# Designing a nanobody against a gene transfer agent family protein

The target is a gene transfer agent family protein from Alphaproteobacteria.

Target sequence: MSKGNELCNPARGEVAITLQGRRHVLCPSFAALAAAEAEGKPILALVEEAAEGRTRLSDIAHLFHFCLVADGKERRLTPAELGEAILKSGLAEALAAYRRLLEAALCGDRKEADGG

Starting nanobody, numbered sequentially along the chain: QVQLQESGGGLVQAGGSLRLSCAASGTSGRIVLMGWYRQAPGKEREFVATINRNLNAYYADSVKGRFTISRDNAKNTVYLQMNSLKPEDTAVYYCAVVEMGPAGISSARVYWGQGTQVTVSS

Co-folded model of the target and the binder:
Amino acid sequence: MSKGNELCNPARGEVAITLQGRRHVLCPSFAALAAAEAEGKPILALVEEAAEGRTRLSDIAHLFHFCLVADGKERRLTPAELGEAILKSGLAEALAAYRRLLEAALCGDRKEADGG
Amino acid sequence: QVQLQESGGGLVQAGGSLRLSCAASGTSGRIVLMGWYRQAPGKEREFVATINRNLNAYYADSVKGRFTISRDNAKNTVYLQMNSLKPEDTAVYYCAVVEMGPAGISSARVYWGQGTQVTVSS
């Protein structure tokens, strides 16, 4: 799979979430995770906290910011805007989406068992 | 319990090269992510590079073009080739891996190496 304009396959880990009545698609590309880490908390800290049930709202908003799939019609929501939207829409759904996003990104292609 | 064995650190003059290795053993699940982080005196630990099972690698801007991360999935070993070293690369380098079991992120465990000192003299 080439980098750039390529979209993640929905069956492989794209996560949909509704924020304030609007559907958003999150793509857990490795590039998006790396960009999030360069701008914030290390990926390993995010994983540890998620495994222990200690995920912070700010970390969810930050990762969502980088994983949002651009539709070309609207500007990318900032982490602050996402945090507010998550609070208004329900933290529990956002946490579930966040956990699925991390799992999909960390596992990569589920066909890793071919001859490496 | 995953055990990490790091090697390859040391003292090198500016412009030189070092290759770090970290072998993971004792795994009961999949090692889904391997990477390198570093901590310079008086600074917080910072990201250097990570690589997933599909060999997609990502780097901090400060090392891009000079460092190359790679992994051998059969040996559960990650490497960091560090070229064109600068004094600002001086730090303790930590290997880190994420093991994920069948319950997904709830069964994920992060393991850290003890760190290896890299010192770059001018």
């Amino acid at each position: 799979m080439s980098k750039g304009n390529e979209l993640c396959n929905p069956a492989r880990g794209e996560v949909a979430i509704t924020l304030q009545g609007r559907r958003h698609v999150l793509c857990p590309s490795f590039a998006a995770l790396a960009a999030a880490e360069a701008e914030g908390k290390p990926i390993l800290a995010l994983v540890e906290e998620a495994a222990e049930g200690r995920t912070r709202l700010s970390d969810i908003a930050h990762l969502f910011h980088f994983c949002l799939v651009a539709d070309g019609k609207e500007r990318r929501l900032t982490p602050a805007e996402l945090g507010e939207a998550i609070l208004k829409s329900g933290l529990a759904e956002a946490l579930a989406a966040y956990r699925r996003l991390l799992e999909a990104a960390l596992c990569g292609d589920r066909k890793e068992a071919d001859g490496g | 319990q995953v055990q990490l064995q790091e090697s390859g650190g040391g003292l090198v003059q500016a412009g030189g090269s070092l290759r770090l290795s970290c072998a993971a053993s004792g795994t009961s699940g999949r090692i889904v992510l391997m990477g390198w982080y570093r901590q310079a005196p008086g600074k917080e630990r910072e990201f250097v590079a990570t690589i997933n099972r599909n060999l997609n690698a990502y780097y901090a801007d400060s090392v891009k073009g000079r460092f190359t991360i790679s992994r051998d999935n059969a040996k559960n070993t990650v490497y960091l080739q560090m070229n064109s070293l600068k004094p600002e690369d001086t730090a303790v380098y930590y290997c880190a891996v994420v093991e994920m079991g069948p319950a997904g992120i709830s069964s994920a465990r992060v393991y850290w190496g003890q760190g290896t000192q890299v010192t770059v003299s001018s």

All structures here are computed, and every gain, loss or tie in binding is a prediction rather than a measurement.

1. The starting nanobody is the template, the design against which each candidate is compared. The first mutation is Val110 to Arg in CDR3, where valine packs against the target's Leu44, Val47 and Glu48. The candidate underperforms in silico and is set aside. It yields no reliable bound structure, but a long, charged side chain probably suits this largely hydrophobic patch poorly, despite the nearby glutamate.

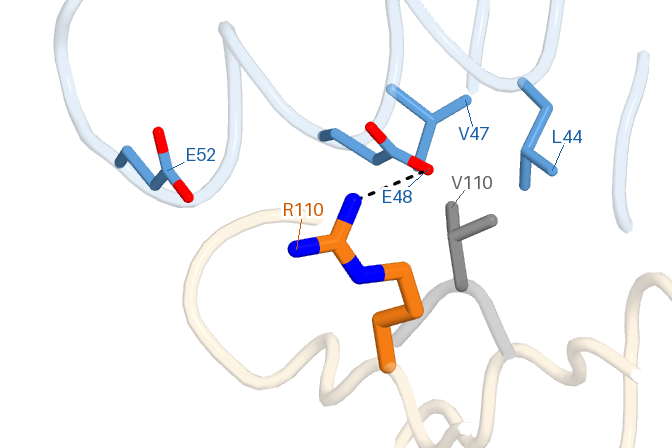
Val110 to Arg near Leu44, Val47 and Glu48, with the old side chain in gray, the new one in orange and target residues in blue. Only one of the repeated predictions is pictured each time, with dashes for its possible hydrogen bonds; a bond that most other predictions lack is treated as absent in the text.

2. Ser106 in CDR3, which hydrogen-bonds to the target's Arg99, becomes Tyr. This candidate is expected to be a much weaker binder. Its placement on the target is uncertain; the aromatic ring may need more room than the site offers.

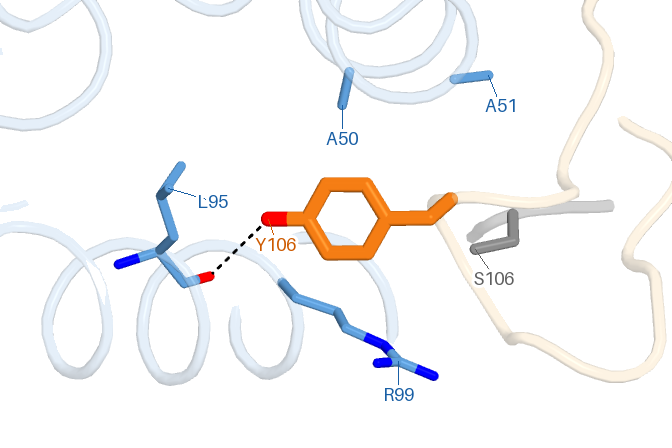
Ser106 to Tyr beside the target's Ala50, Ala51 and Arg99.

3. Next comes Ile105 to Trp in CDR3. The isoleucine nestles among the target's helical residues Val47, Arg99, Leu102 and Glu103, and its backbone hydrogen-bonds to Glu103. The mutation is expected to hurt badly. No dependable complex emerges, which suggests that the broad indole cannot fit the space isoleucine fills.

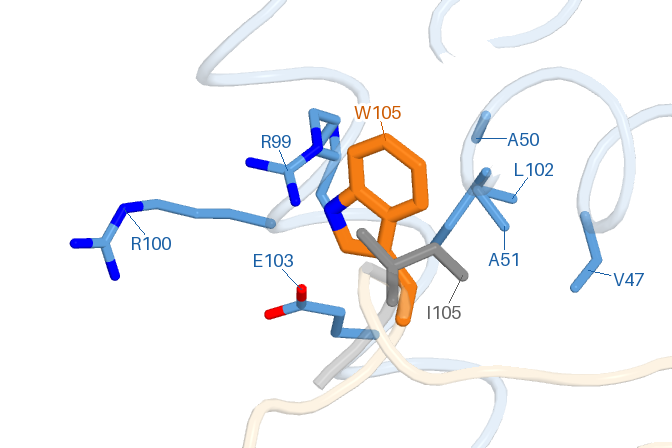
Ile105 to Trp, overlaid on the template's pose among the target's Val47, Arg99, Leu102 and Glu103.

4. In CDR2, Ala57 only grazes the target's Phe30. Changing Ala57 to Leu leaves predicted binding about the same, and the template stays. Leucine finds no lasting partner, so its extra surface apparently goes unused. Elsewhere, the nanobody's Asn52 meets target Cys107 and its Val98 meets target Leu44, while its Ser106 loses the bond to Arg99.

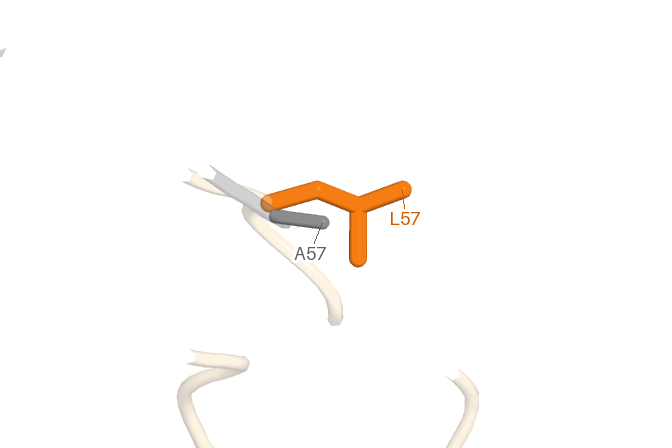
Ala57 to Leu, with the template overlaid on the candidate's pose and no target residue near enough to draw.

5. Gly101 in CDR3 has no consistent contact with the target and is mutated to Ser. The candidate outperforms the template in silico and replaces it. The contacts do not explain why: serine also stays clear of the target, the nanobody's Met100 leaves target Leu106, and its Ser106 no longer bonds to Arg99. Serine is less flexible than glycine and may steady the loop.

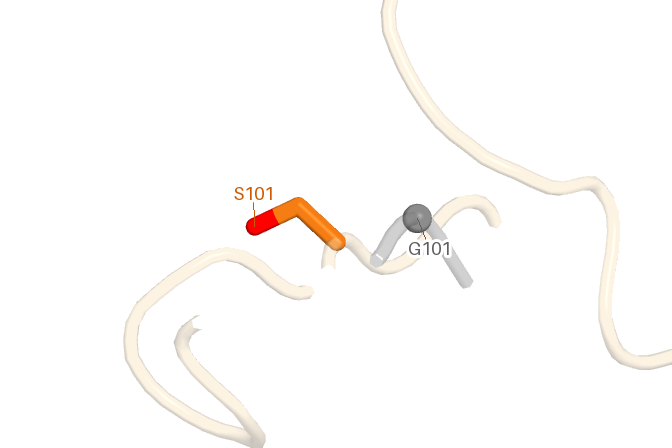
Gly101 to Ser, with no target residue close enough to show.

6. In the new template, Val98 of CDR3 rests against the target's Leu106. The mutation Val98 to Thr is expected to give a weaker binder and is dropped. Threonine keeps that contact, but the nanobody's Ile105 loses target Leu102. Since the two side chains have nearly the same shape, the likely cost is a hydroxyl in hydrophobic surroundings.

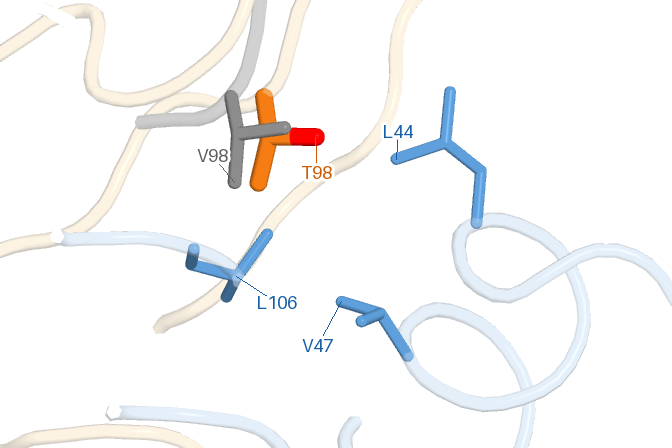
Val98 to Thr near the target's Leu44, Val47 and Leu106.

7. Asn52 in CDR2 lightly brushes the target's Cys107 and Gly108, where a helix gives way to a loop. Mutating Asn52 to Thr is expected to help, and this candidate becomes the template. Threonine packs against Cys107, and the nanobody's framework residue Phe47 gains a contact with target Phe30. A compact side chain with a methyl group plausibly suits this spot better than a polar amide.

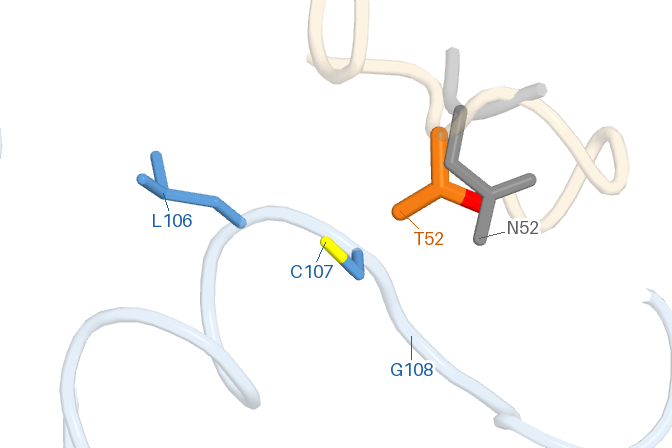
Asn52 to Thr beside the target's Leu106, Cys107 and Gly108.

8. The next candidate changes Asn56 to Arg at a CDR2 position just within reach of the target's Asp109. It performs on a par with the template in silico and is not kept. Arginine lies against target Gly108 and hydrogen-bonds to the backbone of target Arg110, but also comes near that residue's positive charge, so attraction and repulsion may cancel. The nanobody's Arg30, Val32 and Met100 pick up target Leu7, while Val32 loses Cys107.

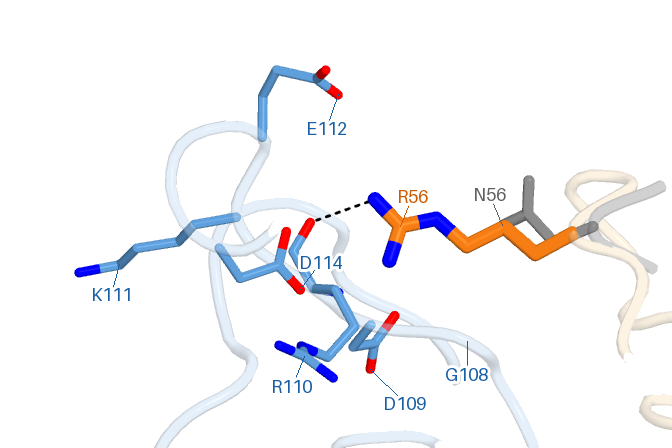
Asn56 to Arg near the target's Gly108, Asp109 and Arg110.

9. Val32 in CDR1, which sits against the target's Leu106 and Cys107, becomes Trp. A weaker binder is expected, so valine stays. Tryptophan touches the same two residues, while the nanobody's Phe47 parts from target Phe30. The large ring adds no partners and may nudge the nanobody out of position.

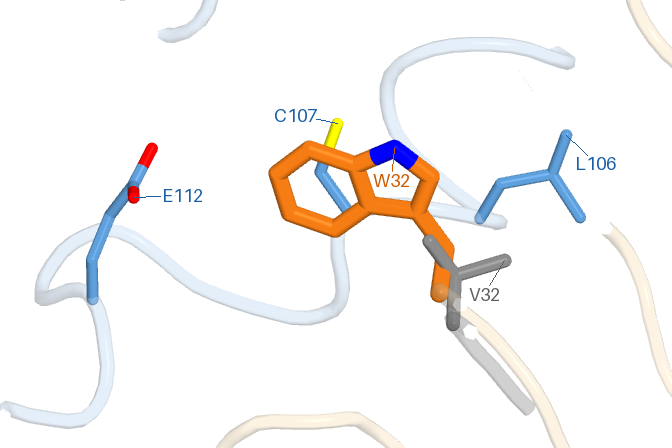
Val32 to Trp beside the target's Leu106, Cys107 and Glu112.

10. Gly104, just before Ile105 in CDR3, has only a glancing contact with the target's Glu103. With Gly104 to Pro, the candidate underperforms severely in silico. No convincing bound arrangement is found. Proline restricts the backbone, perhaps preventing the loop shape that presents Ile105 to the target.

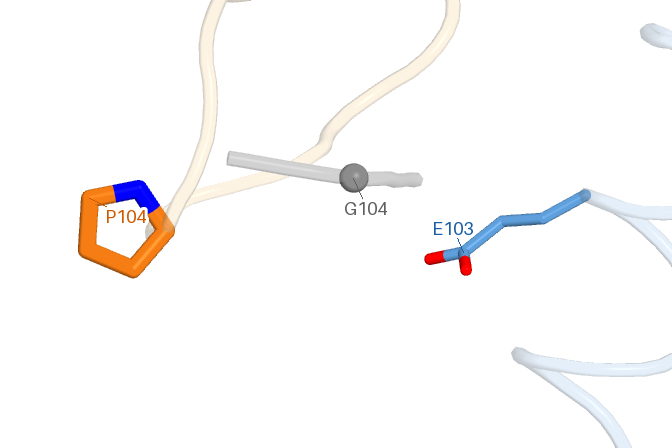
Gly104 to Pro, overlaid on the template's pose near the target's Glu103.

11. Ile105 to Leu swaps one isomer for another at the site formed by the target's Val47, Arg99, Leu102 and Glu103. The mutation is expected to hurt a great deal. Leucine keeps the backbone hydrogen bond and most of the packing, but touches Ala50 in place of Val47. The nanobody's Phe47 also loses target Phe30, and its Met100 loses Glu103. The site appears to select for shape as well as hydrophobicity, favoring isoleucine's branch close to the backbone.

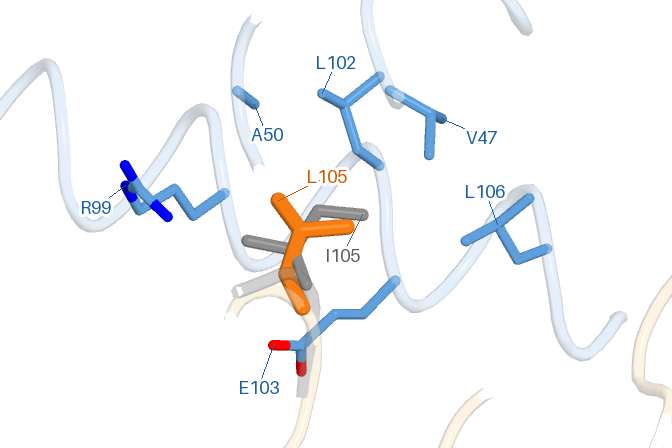
Ile105 to Leu among the target's Val47, Ala50, Arg99, Leu102 and Glu103.

12. Leu33 in CDR1 packs against the target's Leu106. The candidate carrying Leu33 to Phe is expected to be a stronger binder and takes over as the template. Phenylalanine keeps Leu106 and also reaches Leu44, so the gain probably comes from a flat ring bridging two hydrophobic helical residues. In CDR2, Asn54 gains a hydrogen bond to target Asp109, while Thr52 loses its contact with Cys107.

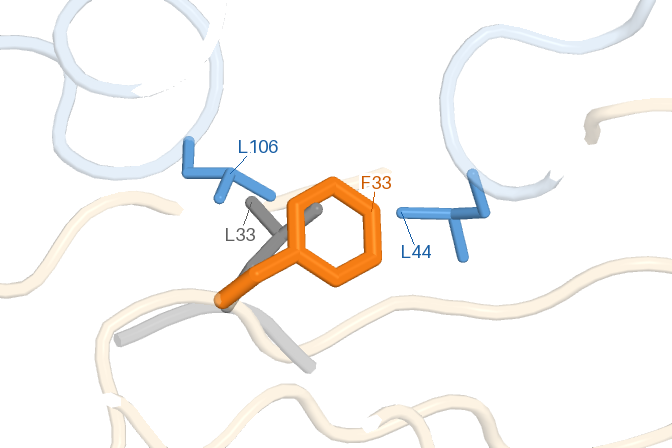
Leu33 to Phe with the target's Leu44 and Leu106.

13. Ile105 to Leu is now tested in the Phe33 template, where isoleucine still contacts the target's Val47, Arg99, Leu102 and Glu103. The candidate underperforms in silico, though by less than before. Leucine again trades Val47 for Ala50, and the nanobody's Asn54 loses its bond to Asp109. The same shift in two backgrounds supports the idea that isoleucine's shape matters.

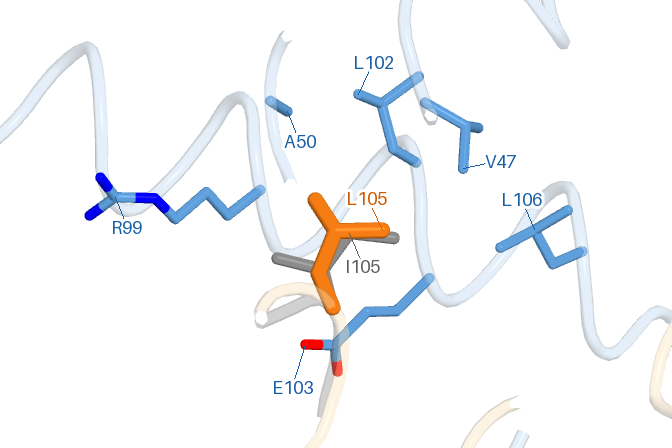
Ile105 to Leu in the Phe33 template, near the target's Val47, Ala50, Leu102 and Glu103.

14. Tyr58 in CDR2 lies against the target's Phe30. Mutating Tyr58 to Phe is expected neither to help nor to hurt, and tyrosine is retained. Phenylalanine preserves the contact, suggesting that the ring does the work and the hydroxyl adds little.

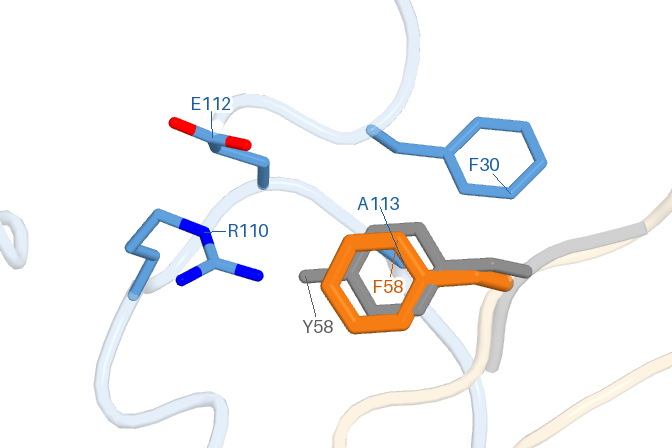
Tyr58 to Phe near the target's Phe30, Arg110 and Glu112.

15. Ile105 to Ser places a small, polar residue where isoleucine meets the target's Val47, Arg99, Leu102 and Glu103. The result is expected to be a far weaker binder. The complex can no longer be modelled with confidence. Serine could in principle make the same backbone hydrogen bond, so the missing hydrophobic packing is the likelier cause.

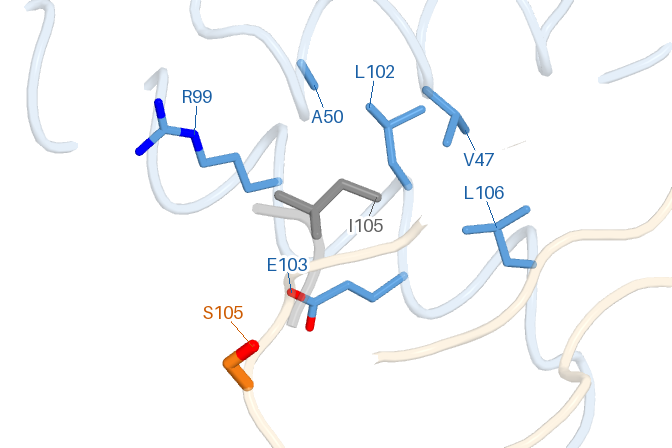
Ile105 to Ser, overlaid on the template's pose among the target's Val47, Arg99, Leu102 and Glu103.

16. Asn56, which has no persistent target contact in this template, becomes Lys. In silico the two designs are about level, and the template is unchanged. Lysine finds no regular partner either, and the nanobody's Asn54 loses its bond to target Asp109 at no evident cost. As with arginine, a positive charge here seems to bring no net benefit.

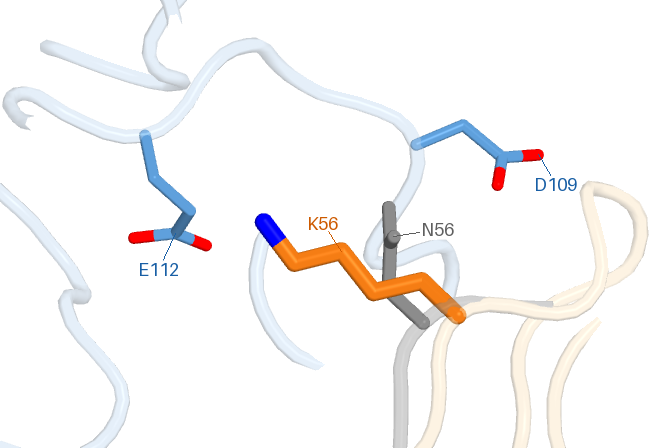
Asn56 to Lys near the target's Asp109 and Glu112.

17. Gly104 to Leu adds a side chain where glycine only skims the target's Glu103. This mutation is expected to hurt and is discarded. Leucine makes the same faint contact, and the bond from the nanobody's Asn54 to Asp109 is absent. Taken with the proline result, this suggests that the loop needs glycine's backbone freedom or small size.

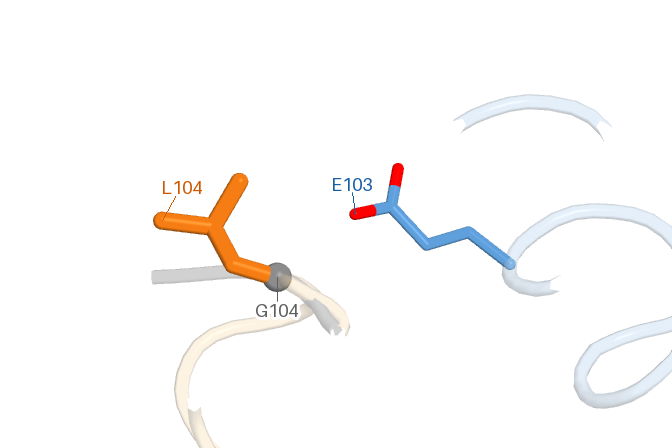
Gly104 to Leu beside the target's Glu103.

18. Met100 in CDR3 leans on the target's Glu103. The Met100 to Tyr candidate underperforms by a wide margin in silico. Tyrosine contacts Cys107 instead, and the nanobody's Asn54 loses its bond to Asp109. New contacts from the nanobody's Tyr37 to target Pro42 and from its Val98 to target Leu44 do not compensate. A rigid ring may be unable to follow the helix surface as flexible methionine does.

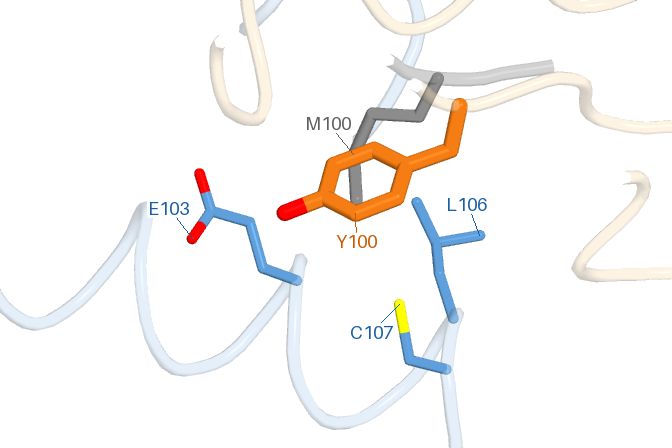
Met100 to Tyr near the target's Glu103, Leu106 and Cys107.

19. Val32 to Ile slightly enlarges the CDR1 residue that touches the target's Leu106 and Cys107. Binding is expected to be essentially unchanged, so the mutation is not adopted. Isoleucine keeps Leu106 and exchanges Cys107 for the target's Leu7 and Cys8. The nanobody's Thr52 packs against and hydrogen-bonds to target Asp109, and its Tyr58 bonds to the backbone of Gly108. The position seems to tolerate modest growth, but the added contacts bring no predicted gain.

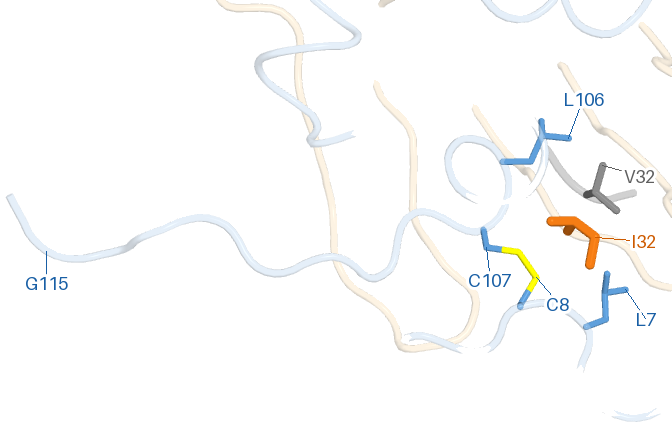
Val32 to Ile near the target's Leu7, Cys8, Leu106 and Cys107.

The best design is candidate 12, which combines Gly101 to Ser, Asn52 to Thr and Leu33 to Phe. It is expected to be a much stronger binder than the starting nanobody, although its modelled interface is only moderately certain.

Final sequence: QVQLQESGGGLVQAGGSLRLSCAASGTSGRIVFMGWYRQAPGKEREFVATITRNLNAYYADSVKGRFTISRDNAKNTVYLQMNSLKPEDTAVYYCAVVEMSPAGISSARVYWGQGTQVTVSS

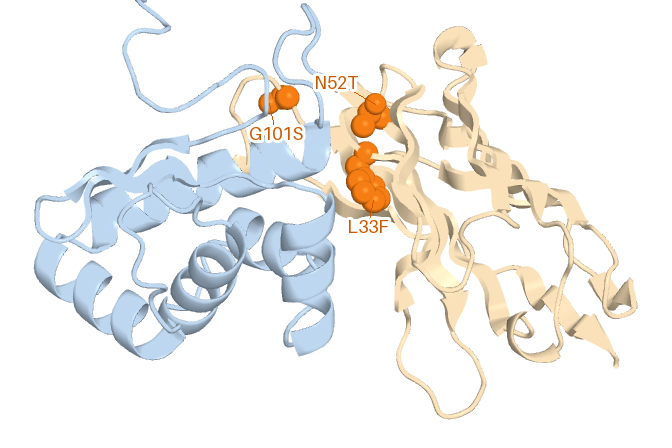
The final complex, with the target in pale blue, the nanobody in pale orange and the mutated side chains as orange spheres.

For this target, the predictions favor a closely fitted hydrophobic interface on the helices. Nanobody position 105 is especially demanding: it needs isoleucine among the target's Val47, Arg99, Leu102 and Glu103, and tryptophan, leucine and serine are all expected to weaken binding. Around it, the predictions favor glycine at 104, serine at 101, methionine over tyrosine at 100 and serine over tyrosine at 106.

The target's Leu44 and Leu106 form the other main patch. The nanobody's Phe33 bridges them, its Val32 and Val98 cover Leu106, and its Val110 covers Leu44 alongside the untested framework residues Tyr37 and Trp112. The predictions favor nonpolar side chains of matching size here, with valine or isoleucine at 32. Toward the edge, they prefer threonine to asparagine at nanobody position 52 and accept either tyrosine or phenylalanine at 58 against target Phe30.

The changes to avoid are polar or charged groups in the hydrophobic patch, large rings at nanobody positions 32, 100, 105 and 106, and proline or leucine at 104. Positive charge at 56 and extra bulk at 57 are tolerated but offer no predicted advantage.